The target was a PadR N-terminal domain-containing transcription regulator from Actinomycetes: MADGNPQLTPAAFQTLLALAKGRAHGYAIMGFVDEVSGGTDRLGPGTLYRTLGRLVADGLVEEAPDASEDQPHDSRRRYYRLTRAGREVAAREAEFLSRLVAVADQAGLLKRAESA

The starting binder was an antibody Fv: VH: EVQLLESGGGLVQPGGSLRLSCAASGFTFSYFNMSWVRQAPGKGLEWVSSIQDYGGDTYYADSVKGRFTISRDNSKNTLYLQMNSLRAEDTAVYYCARFPLGLDDSPSSRPVWGQGTTVTVSS VL: QAVLTQPASLSASPGASASLTCTLRSGISVAFNNVYWYQQKPGSPPQYLLRYLSDSNKQQGSGVPSRFSGSKDASANAGILLISGLQSEDEADYYCMIYVGLRYVFGGGTKLTVL

The predicted pose of the binder on its target:
């Protein structure tokens, strides 16, 4: 990293993308990542929760309360959401990756998509 | 039982102002983003504004930006919409809504709508 | 081009099925969006029916019968609301919705007539 801004790992960025759609618990994040990658990048529970721990420590993600009063308290369900800083970091990374995809496309590296 | 009850609608002249209120009950109001949606007579649903559960971030449709202000008072479990510089095209039923975002599959993630309050802007 | 396009009206017979479409404009993929569905009867507020992201990530509204279901048609870039076993009380306006951040977009609505 030339400028001292740590680059997000693929797992970290995909976690931020899931949470950009709104707050989620771990299974929902894993399901989203599996869906987005077409099943090629699976996020196992161990990697997910280490990634969430780092994102929380970095102030990009925070734990959100589960406000359902009809649901028994379930310590296994922790909901997460983006902070303002997390949104900014995700947006910057998305813009950077968009530029790289444009270069790859012009270099002939992208396959024709089968769906729109 | 989750309930949203709007009030403050009425008849107002163009250029006038109104403040809508939405009283929330049956859930921890401060945990949820809140929205206003309107429906002109005989027309479809139009999102107007949203406010984040914390931090006060606000979002507006282009049609109301600069004229409407969404706010909340978490100590009173109340959502507000201040509407200024009203126009005839603002005539609508205004709904308060709890729209949870994202991949949350809990019962508290279900959207909830209020009963609506009618705003009529006519000269 | 509108962000979400729904046909203005649809008619179907009691007991039949109705398939209501919500087409996203070019550049917005249905595959990555939760598609929310609402029913509205005259004089009443909208009611939440369901949302659909995928078969493994979907939600039925409280008390909404299982004859209401969601799906997607990837080739048409559309969300689908299927209502099977149509009943006269299903006659209503139906709206789809997606969101980007805290900004929401509704379709124009489909008036379903059961005759």
């Amino acid at each position: 990293m030339a400028d001292g801004n740590p680059q997000l790992t693929p797992a970290a960025f995909q976690t931020l993308l899931a949470l950009a759609k709104g707050r989620a618990h771990g299974y929902a994040i894993m399901g989203f990542v599996d869906e987005v990658s077409g099943g090629t990048d699976r996020l196992g529970p161990g990697t997910l929760y280490r990634t969430l721990g780092r994102l929380v420590a970095d102030g990009l993600v925070e734990e959100a309360p589960d406000a359902s009063e009809d649901q028994p308290h379930d310590s296994r369900r922790r909901y997460y959401r983006l902070t303002r800083a997390g949104r900014e970091v995700a947006a910057r990374e998305a813009e950077f990756l968009s530029r790289l995809v444009a270069v790859a496309d012009q270099a002939g590296l992208l396959k024709r998509a089968e769906s729109a | 039982e989750v309930q949203l009850l709007e009030s403050g609608g009425g008849l107002v002249q163009p250029g006038g102002s109104l403040r809508l209120s939405c009283a929330a009950s049956g859930f921890t109001f401060s945990y949820f983003n809140m929205s206003w949606v309107r429906q002109a007579p005989g027309k479809g649903l139009e999102w107007v504004s949203s406010i984040q559960d914390y931090g006060g971030d606000t979002y507006y449709a282009d049609s109301v930006k600069g004229r409407f202000t969404i706010s909340r008072d978490n100590s009173k479990n109340t959502l507000y919409l201040q509407m200024n510089s009203l126009r005839a095209e603002d005539t609508a039923v205004y709904y308060c809504a709890r729209f949870p975002l994202g991949l949350d599959d809990s019962p508290s993630s279900r959207p909830v709508w209020g009963q609506g309050t009618t705003v009529t802007v006519s000269s | 081009q509108a962000v979400l396009t729904q046909p203005a009206s649809l008619s179907a017979s009691p007991g039949a099925s109705a398939s209501l479409t919500c087409t996203l404009r070019s550049g917005i993929s249905v595959a990555f969006n939760n598609v929310y569905w609402y029913q509205q009867k005259p004089g009443s507020p909208p009611q939440y029916l369901l949302r659909y992201l995928s078969d493994s990530n979907k939600q039925q509204g409280s008390g909404v019968p299982s004859r209401f279901s969601g799906s997607k048609d990837a080739s048409a870039n559309a969300g689908i609301l299927l209502i099977s076993g149509l009943q006269s009380e299903d006659e209503a306006d139906y709206y789809c919705m997606i969101y980007v951040g805290l900004r929401y977009v509704f379709g124009g609505g489909t008036k379903l007539t059961v005759l």

Residues are numbered sequentially along each chain. The site was rich in basic side chains, including target Lys21, Arg23, Arg77, Arg81 and Arg84, beside a hydrophobic patch formed by Ala28, Phe32 and Val36. The antibody met the arginines with aspartates from CDR-H2 and CDR-H3, and the patch with heavy-chain Leu103 and light-chain Phe32. All structures and binding changes described here were computed, not measured.

## Variant 1

Heavy-chain L101Y+D104W was predicted to bind much more weakly than the starting design. Asp104 had formed a salt bridge with target Arg23 and rested against Tyr79, while Leu101 had grazed the target's Lys21–Arg23 loop. The variant could not be placed reliably, so lost charge pairing and crowding were only possible explanations.

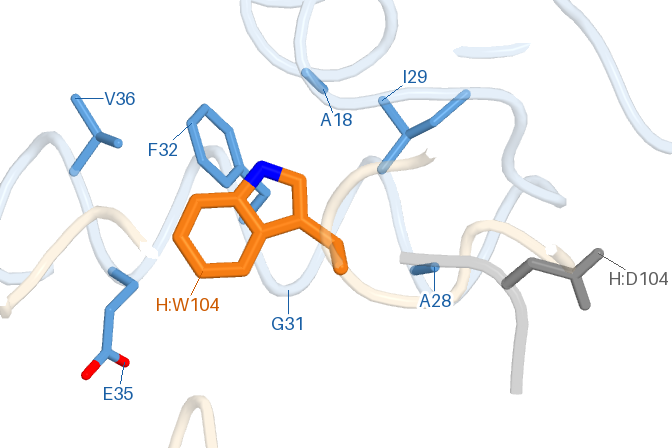
Heavy-chain D104W laid onto the earlier pose, with the old side chain gray, the new one orange and target residues, including Phe32 and Glu35, blue. These views use one predicted model apiece and draw its polar contacts as dashes; a bond that most other predictions lack is treated as absent in the text.

## Variant 2

Heavy-chain G55E + light-chain Y99D was predicted to bind more tightly and became the best design so far. Where glycine had only brushed target Arg84, Glu55 packed against it, formed a salt bridge and hydrogen-bonded to its backbone. Light-chain Asp99 exchanged the tyrosine's packing on target Lys21 for a salt bridge. Both mutations matched an acid to a base, and either could have driven the gain.

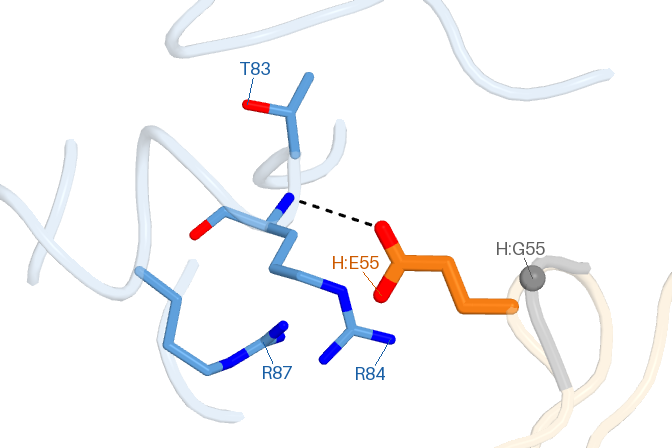
Heavy-chain G55E with target Thr83, Arg84 and Arg87.

## Variant 3

With heavy-chain L103D + light-chain F32W, predicted binding was much weaker. Leu103 had nestled among target Ala18, Ala24, Ala28 and Phe32, and light-chain Phe32 against target Val36. No dependable pose emerged, but burying a carboxylate in this nonpolar patch would probably be costly.

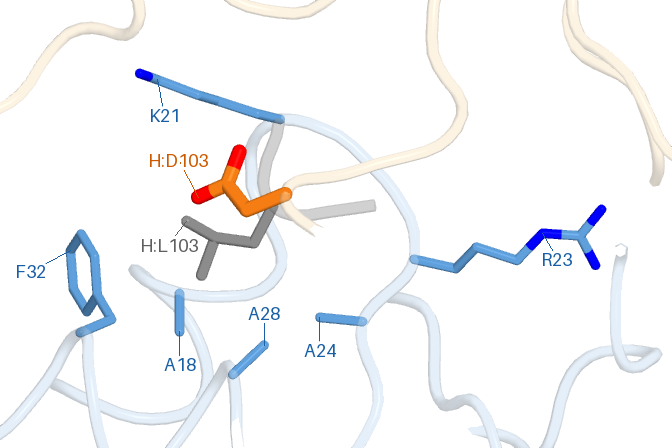
Heavy-chain L103D with target Ala18, Ala24, Ala28 and Phe32.

## Variant 4

Heavy-chain N33R+S106N tightened predicted binding and was carried forward. Asn106 packed against target Tyr79, which the shorter serine had hardly reached, whereas position 33 made no stable contact before or after. Target Arg23 also gained a salt bridge with heavy-chain Asp53 and a hydrogen bond to the heavy-chain Tyr31 backbone, so part of the benefit may have been indirect.

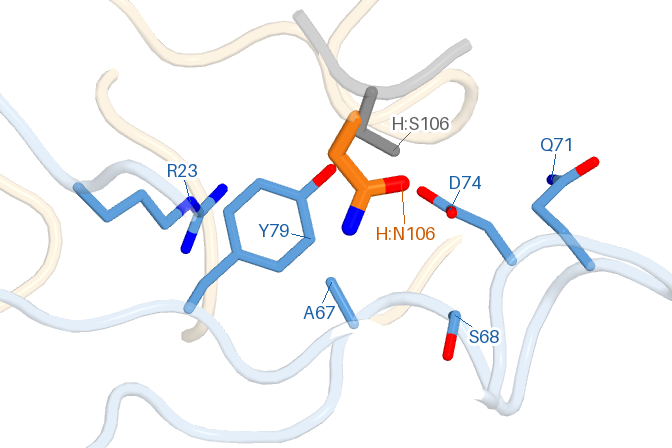
Heavy-chain S106N with target Arg23, Ala67 and Tyr79.

## Variant 5

Heavy-chain Y54I + light-chain D99A was predicted to bind much more weakly. Isoleucine preserved packing on target Arg81 but lacked the tyrosine's hydrogen bonds to Arg87 and the Leu82 backbone. Light-chain Ala99 kept its backbone hydrogen bond to target Lys21 while losing the salt bridge and packing. Either loss could have contributed.

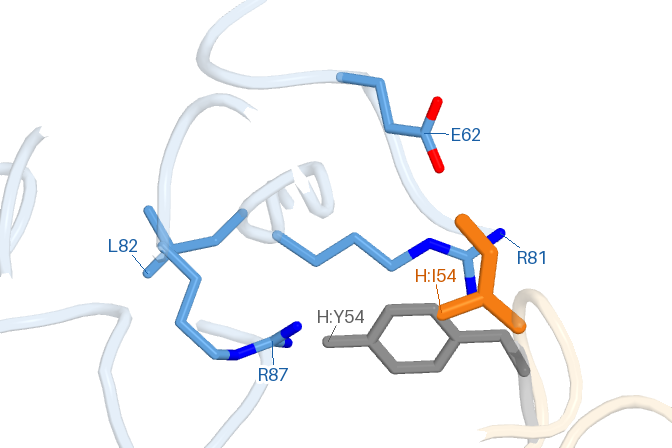
Heavy-chain Y54I with target Arg81, Leu82 and Arg87.

## Variant 6

Heavy-chain D105P+S108A left predicted binding about the same and was not kept. Proline lay against target His25, giving up the aspartate's salt bridge with Arg77 and hydrogen bonds to His25 and Tyr79. Alanine lost the serine's hydrogen bond to the target Ala67 backbone. New contacts, including those between heavy-chain Asp104 and target Tyr79, may have compensated.

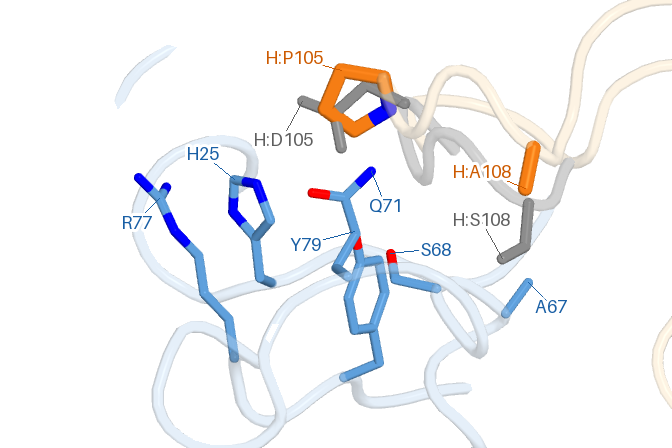
Heavy-chain D105P+S108A with target His25, Ala67, Arg77 and Tyr79.

## Variant 7

Heavy-chain Y54V+D105P was predicted to bind more weakly. Valine retained only the packing on target Arg81, and proline scarcely met target His25, so both positions lost their polar contacts. Heavy-chain Leu103 also lost contact with target Ala24 and Ala28, suggesting a less well seated CDR-H3.

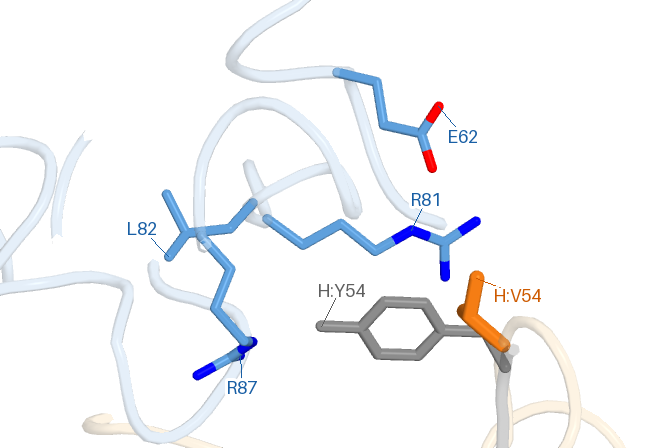
Heavy-chain Y54V with target Arg81, Leu82 and Arg87.

## Variant 8

Heavy-chain E55G+S109T weakened predicted binding. Returning to glycine removed the side-chain contacts with target Arg84, leaving a backbone hydrogen bond, and threonine lost the serine's hydrogen bond to target Arg23. The result was consistent with a useful role for Glu55, without isolating it.

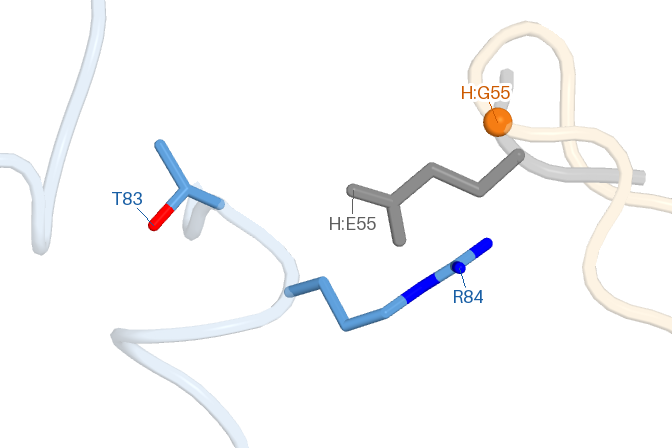
Heavy-chain E55G with target Thr83 and Arg84.

## Variant 9

The variant carrying heavy-chain E55D + light-chain L102W was predicted to bind more weakly. The shorter acid left target Arg84 and paired with Arg87. Tryptophan extended the leucine's contact with target Lys21 to Ala20 and Arg87, while heavy-chain Asp105 lost its hydrogen bond to target Tyr79. The broader packing apparently did not make up for these losses.

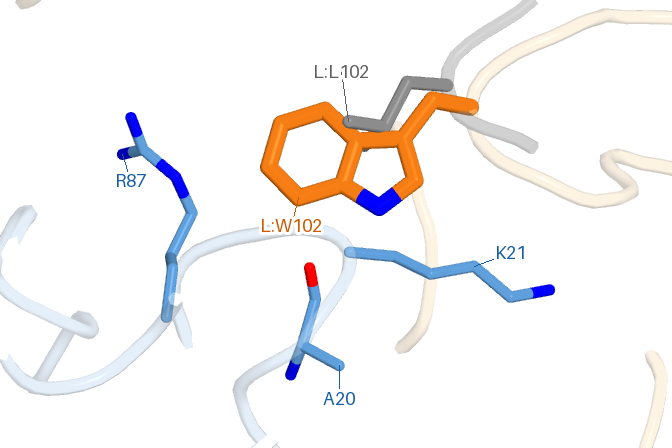
Light-chain L102W with target Ala20, Lys21 and Arg87.

## Variant 10

For heavy-chain Y54Q+L101W+N106Y, the prediction was much weaker binding. Gln54 hydrogen-bonded to target Arg81 instead of Leu82 and Arg87, Trp101 spread over target Lys21 and Gly22, and Tyr106 reached target Ala67 as well as Tyr79. These contacts did not explain so large a decline, although the added bulk may have strained CDR-H3.

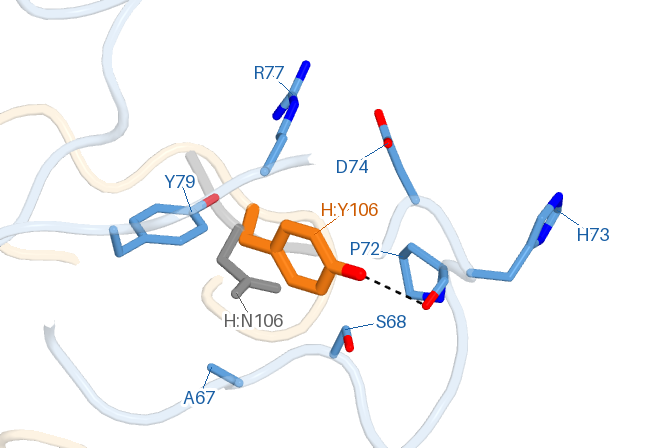
Heavy-chain N106Y with target Ala67 and Tyr79.

## Variant 11

Heavy-chain F99M+S108A was predicted to bind more tightly, making it the best design so far. Neither residue at position 99 engaged the target steadily, and Ala108 stayed against target Ala67 without the serine's hydrogen bond.

The gain may have arisen elsewhere. New hydrogen bonds joined heavy-chain Arg33 to the target Lys21 backbone, heavy-chain Asn106 to target Asp66, and light-chain Ser54 to target Glu35, although heavy-chain Glu55 lost its salt bridge.

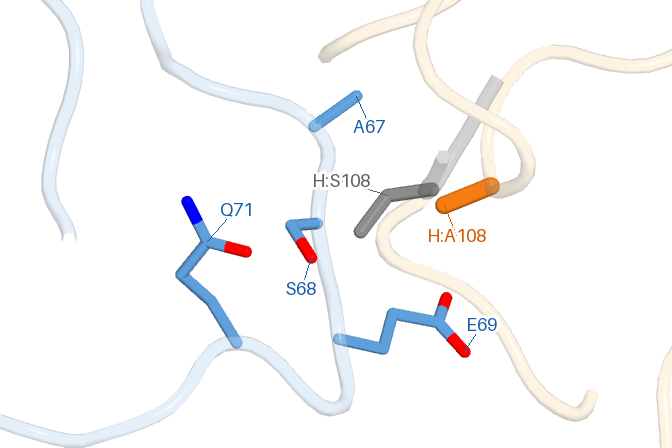
Heavy-chain S108A with target Ala67 and Ser68.

## Variant 12

Heavy-chain D53E+Y54V was predicted to bind about as tightly as the best design so far and was set aside. Glu53 lost the aspartate's salt bridges with target Arg23 and Arg81, and Val54 lost the contacts with target Leu82. In possible compensation, heavy-chain Glu55 recovered its salt bridge with target Arg84, and heavy-chain Leu101 gained packing and a backbone hydrogen bond with target Arg23.

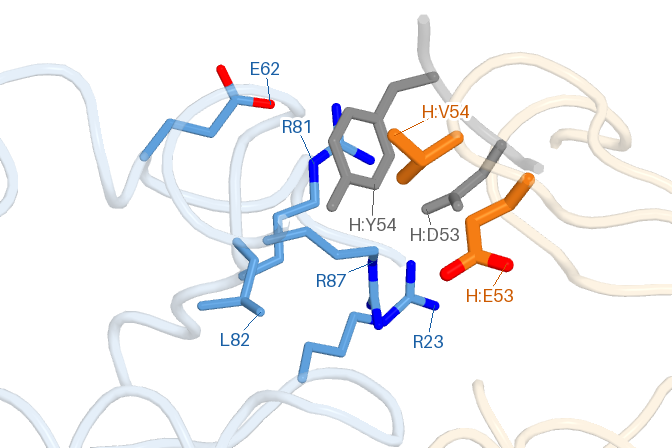
Heavy-chain D53E+Y54V with target Arg23, Arg81 and Leu82.

## Variant 13

After heavy-chain G26A+E55V, predicted binding was essentially unchanged, and neither mutation was retained. Position 26 had no steady contact in either form. Valine gave up the glutamate's hydrogen bonds to target Arg84 but also removed a negative charge near target Glu62. With its salt bridge already absent, Glu55 may have had less to contribute in this background.

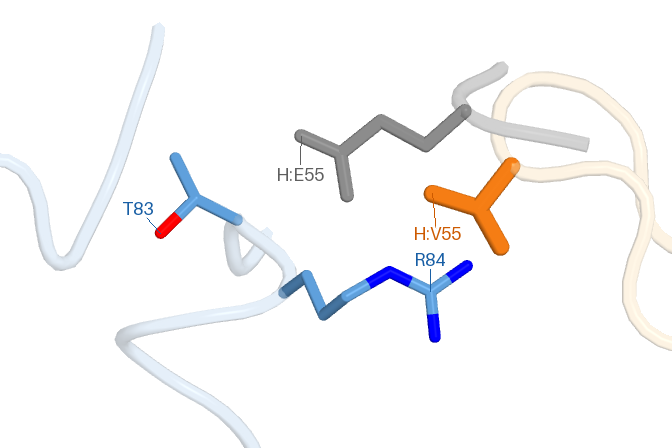
Heavy-chain E55V with target Thr83 and Arg84.

## Variant 14

Heavy-chain Y54V+D57T + light-chain L53F was predicted to bind more tightly and was adopted. Light-chain Phe53 packed against target Phe32 and Glu35, where leucine had made no lasting contact. Val54 kept target Arg81 but released Leu82, and Thr57 surrendered a salt bridge with target Arg84, which paired with heavy-chain Glu55 instead. The aromatic contact was a plausible source of the gain, but was never tested alone.

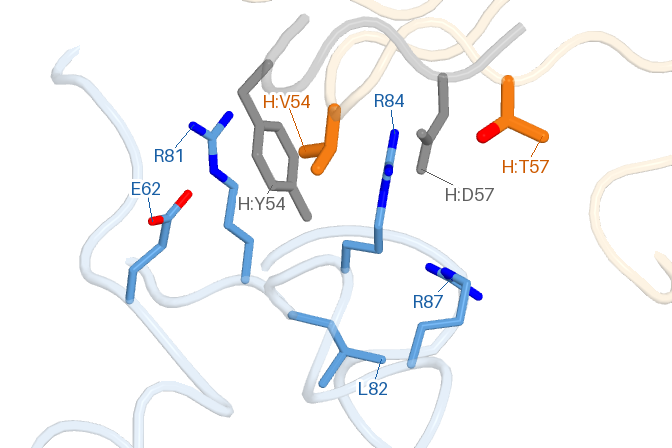
Heavy-chain Y54V+D57T with target Arg81, Leu82 and Arg84.

## Variant 15

Heavy-chain L101Y+S109R was predicted to bind much more weakly. Tyrosine lay on target Lys21 and Gly22, losing the leucine's packing and backbone hydrogen bond with Arg23. Arg109, replacing a serine that had skimmed target Ala67, brought a positive charge close to target Arg23. Heavy-chain Tyr31 and Asp104 also lost backbone hydrogen bonds with that arginine, suggesting that bulk, repulsion or both had disturbed the centre of the interface.

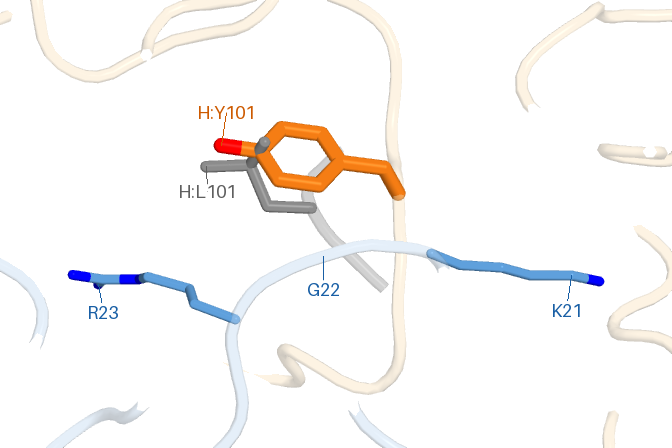
Heavy-chain L101Y with target Lys21, Gly22 and Arg23.

## The resulting design

Variant 14 was the best overall: VH: EVQLLESGGGLVQPGGSLRLSCAASGFTFSYFRMSWVRQAPGKGLEWVSSIQDVEGTTYYADSVKGRFTISRDNSKNTLYLQMNSLRAEDTAVYYCARMPLGLDDNPASRPVWGQGTTVTVSS VL: QAVLTQPASLSASPGASASLTCTLRSGISVAFNNVYWYQQKPGSPPQYLLRYFSDSNKQQGSGVPSRFSGSKDASANAGILLISGLQSEDEADYYCMIDVGLRYVFGGGTKLTVL

It carried heavy-chain N33R+Y54V+G55E+D57T+F99M+S106N+S108A and light-chain L53F+Y99D. It was predicted to bind much more tightly than the starting design, with a confidently modelled interface.

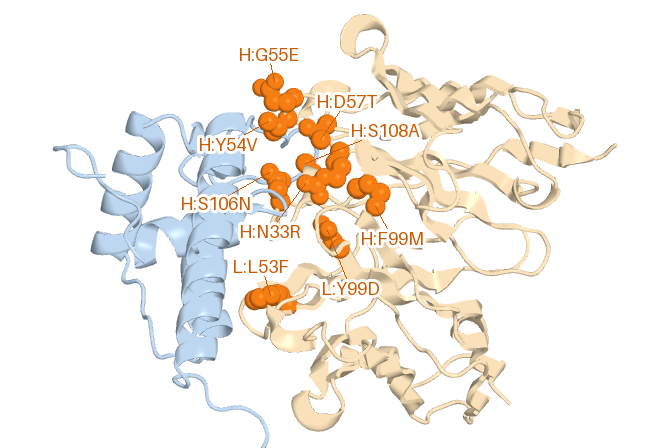
The whole final complex, with the target pale blue, the binder pale orange and side chains that differ from the start as orange spheres.

## What the predictions favored

CDR-H3 carried the centre of the interface, with heavy-chain residues 101 to 104 hydrogen-bonded backbone to backbone with target Lys21 and Arg23. Around it, the predictions favored acids facing the target's bases: heavy-chain Asp104 at Arg23, heavy-chain Glu55 at Arg84 and light-chain Asp99 at Lys21. Not every salt bridge was needed, since heavy-chain Asp53, Asp57 and Asp105 were each replaced without net loss in some combination.

On the target's hydrophobic patch, the favored residues were nonpolar: heavy-chain Leu103 and light-chain Phe32 and Phe53. Modest side chains sufficed elsewhere, with heavy-chain Val54, Asn106 and Ala108 against target Arg81, Tyr79 and Ala67, respectively.

The predictions argued against an aromatic residue at heavy-chain position 101, which always accompanied much weaker computed binding. More tentatively, they disfavored a charge at heavy-chain position 103, a positive charge at heavy-chain position 109 and removal of the acid at light-chain position 99. Because mutations always came in groups, each preference remained an inference.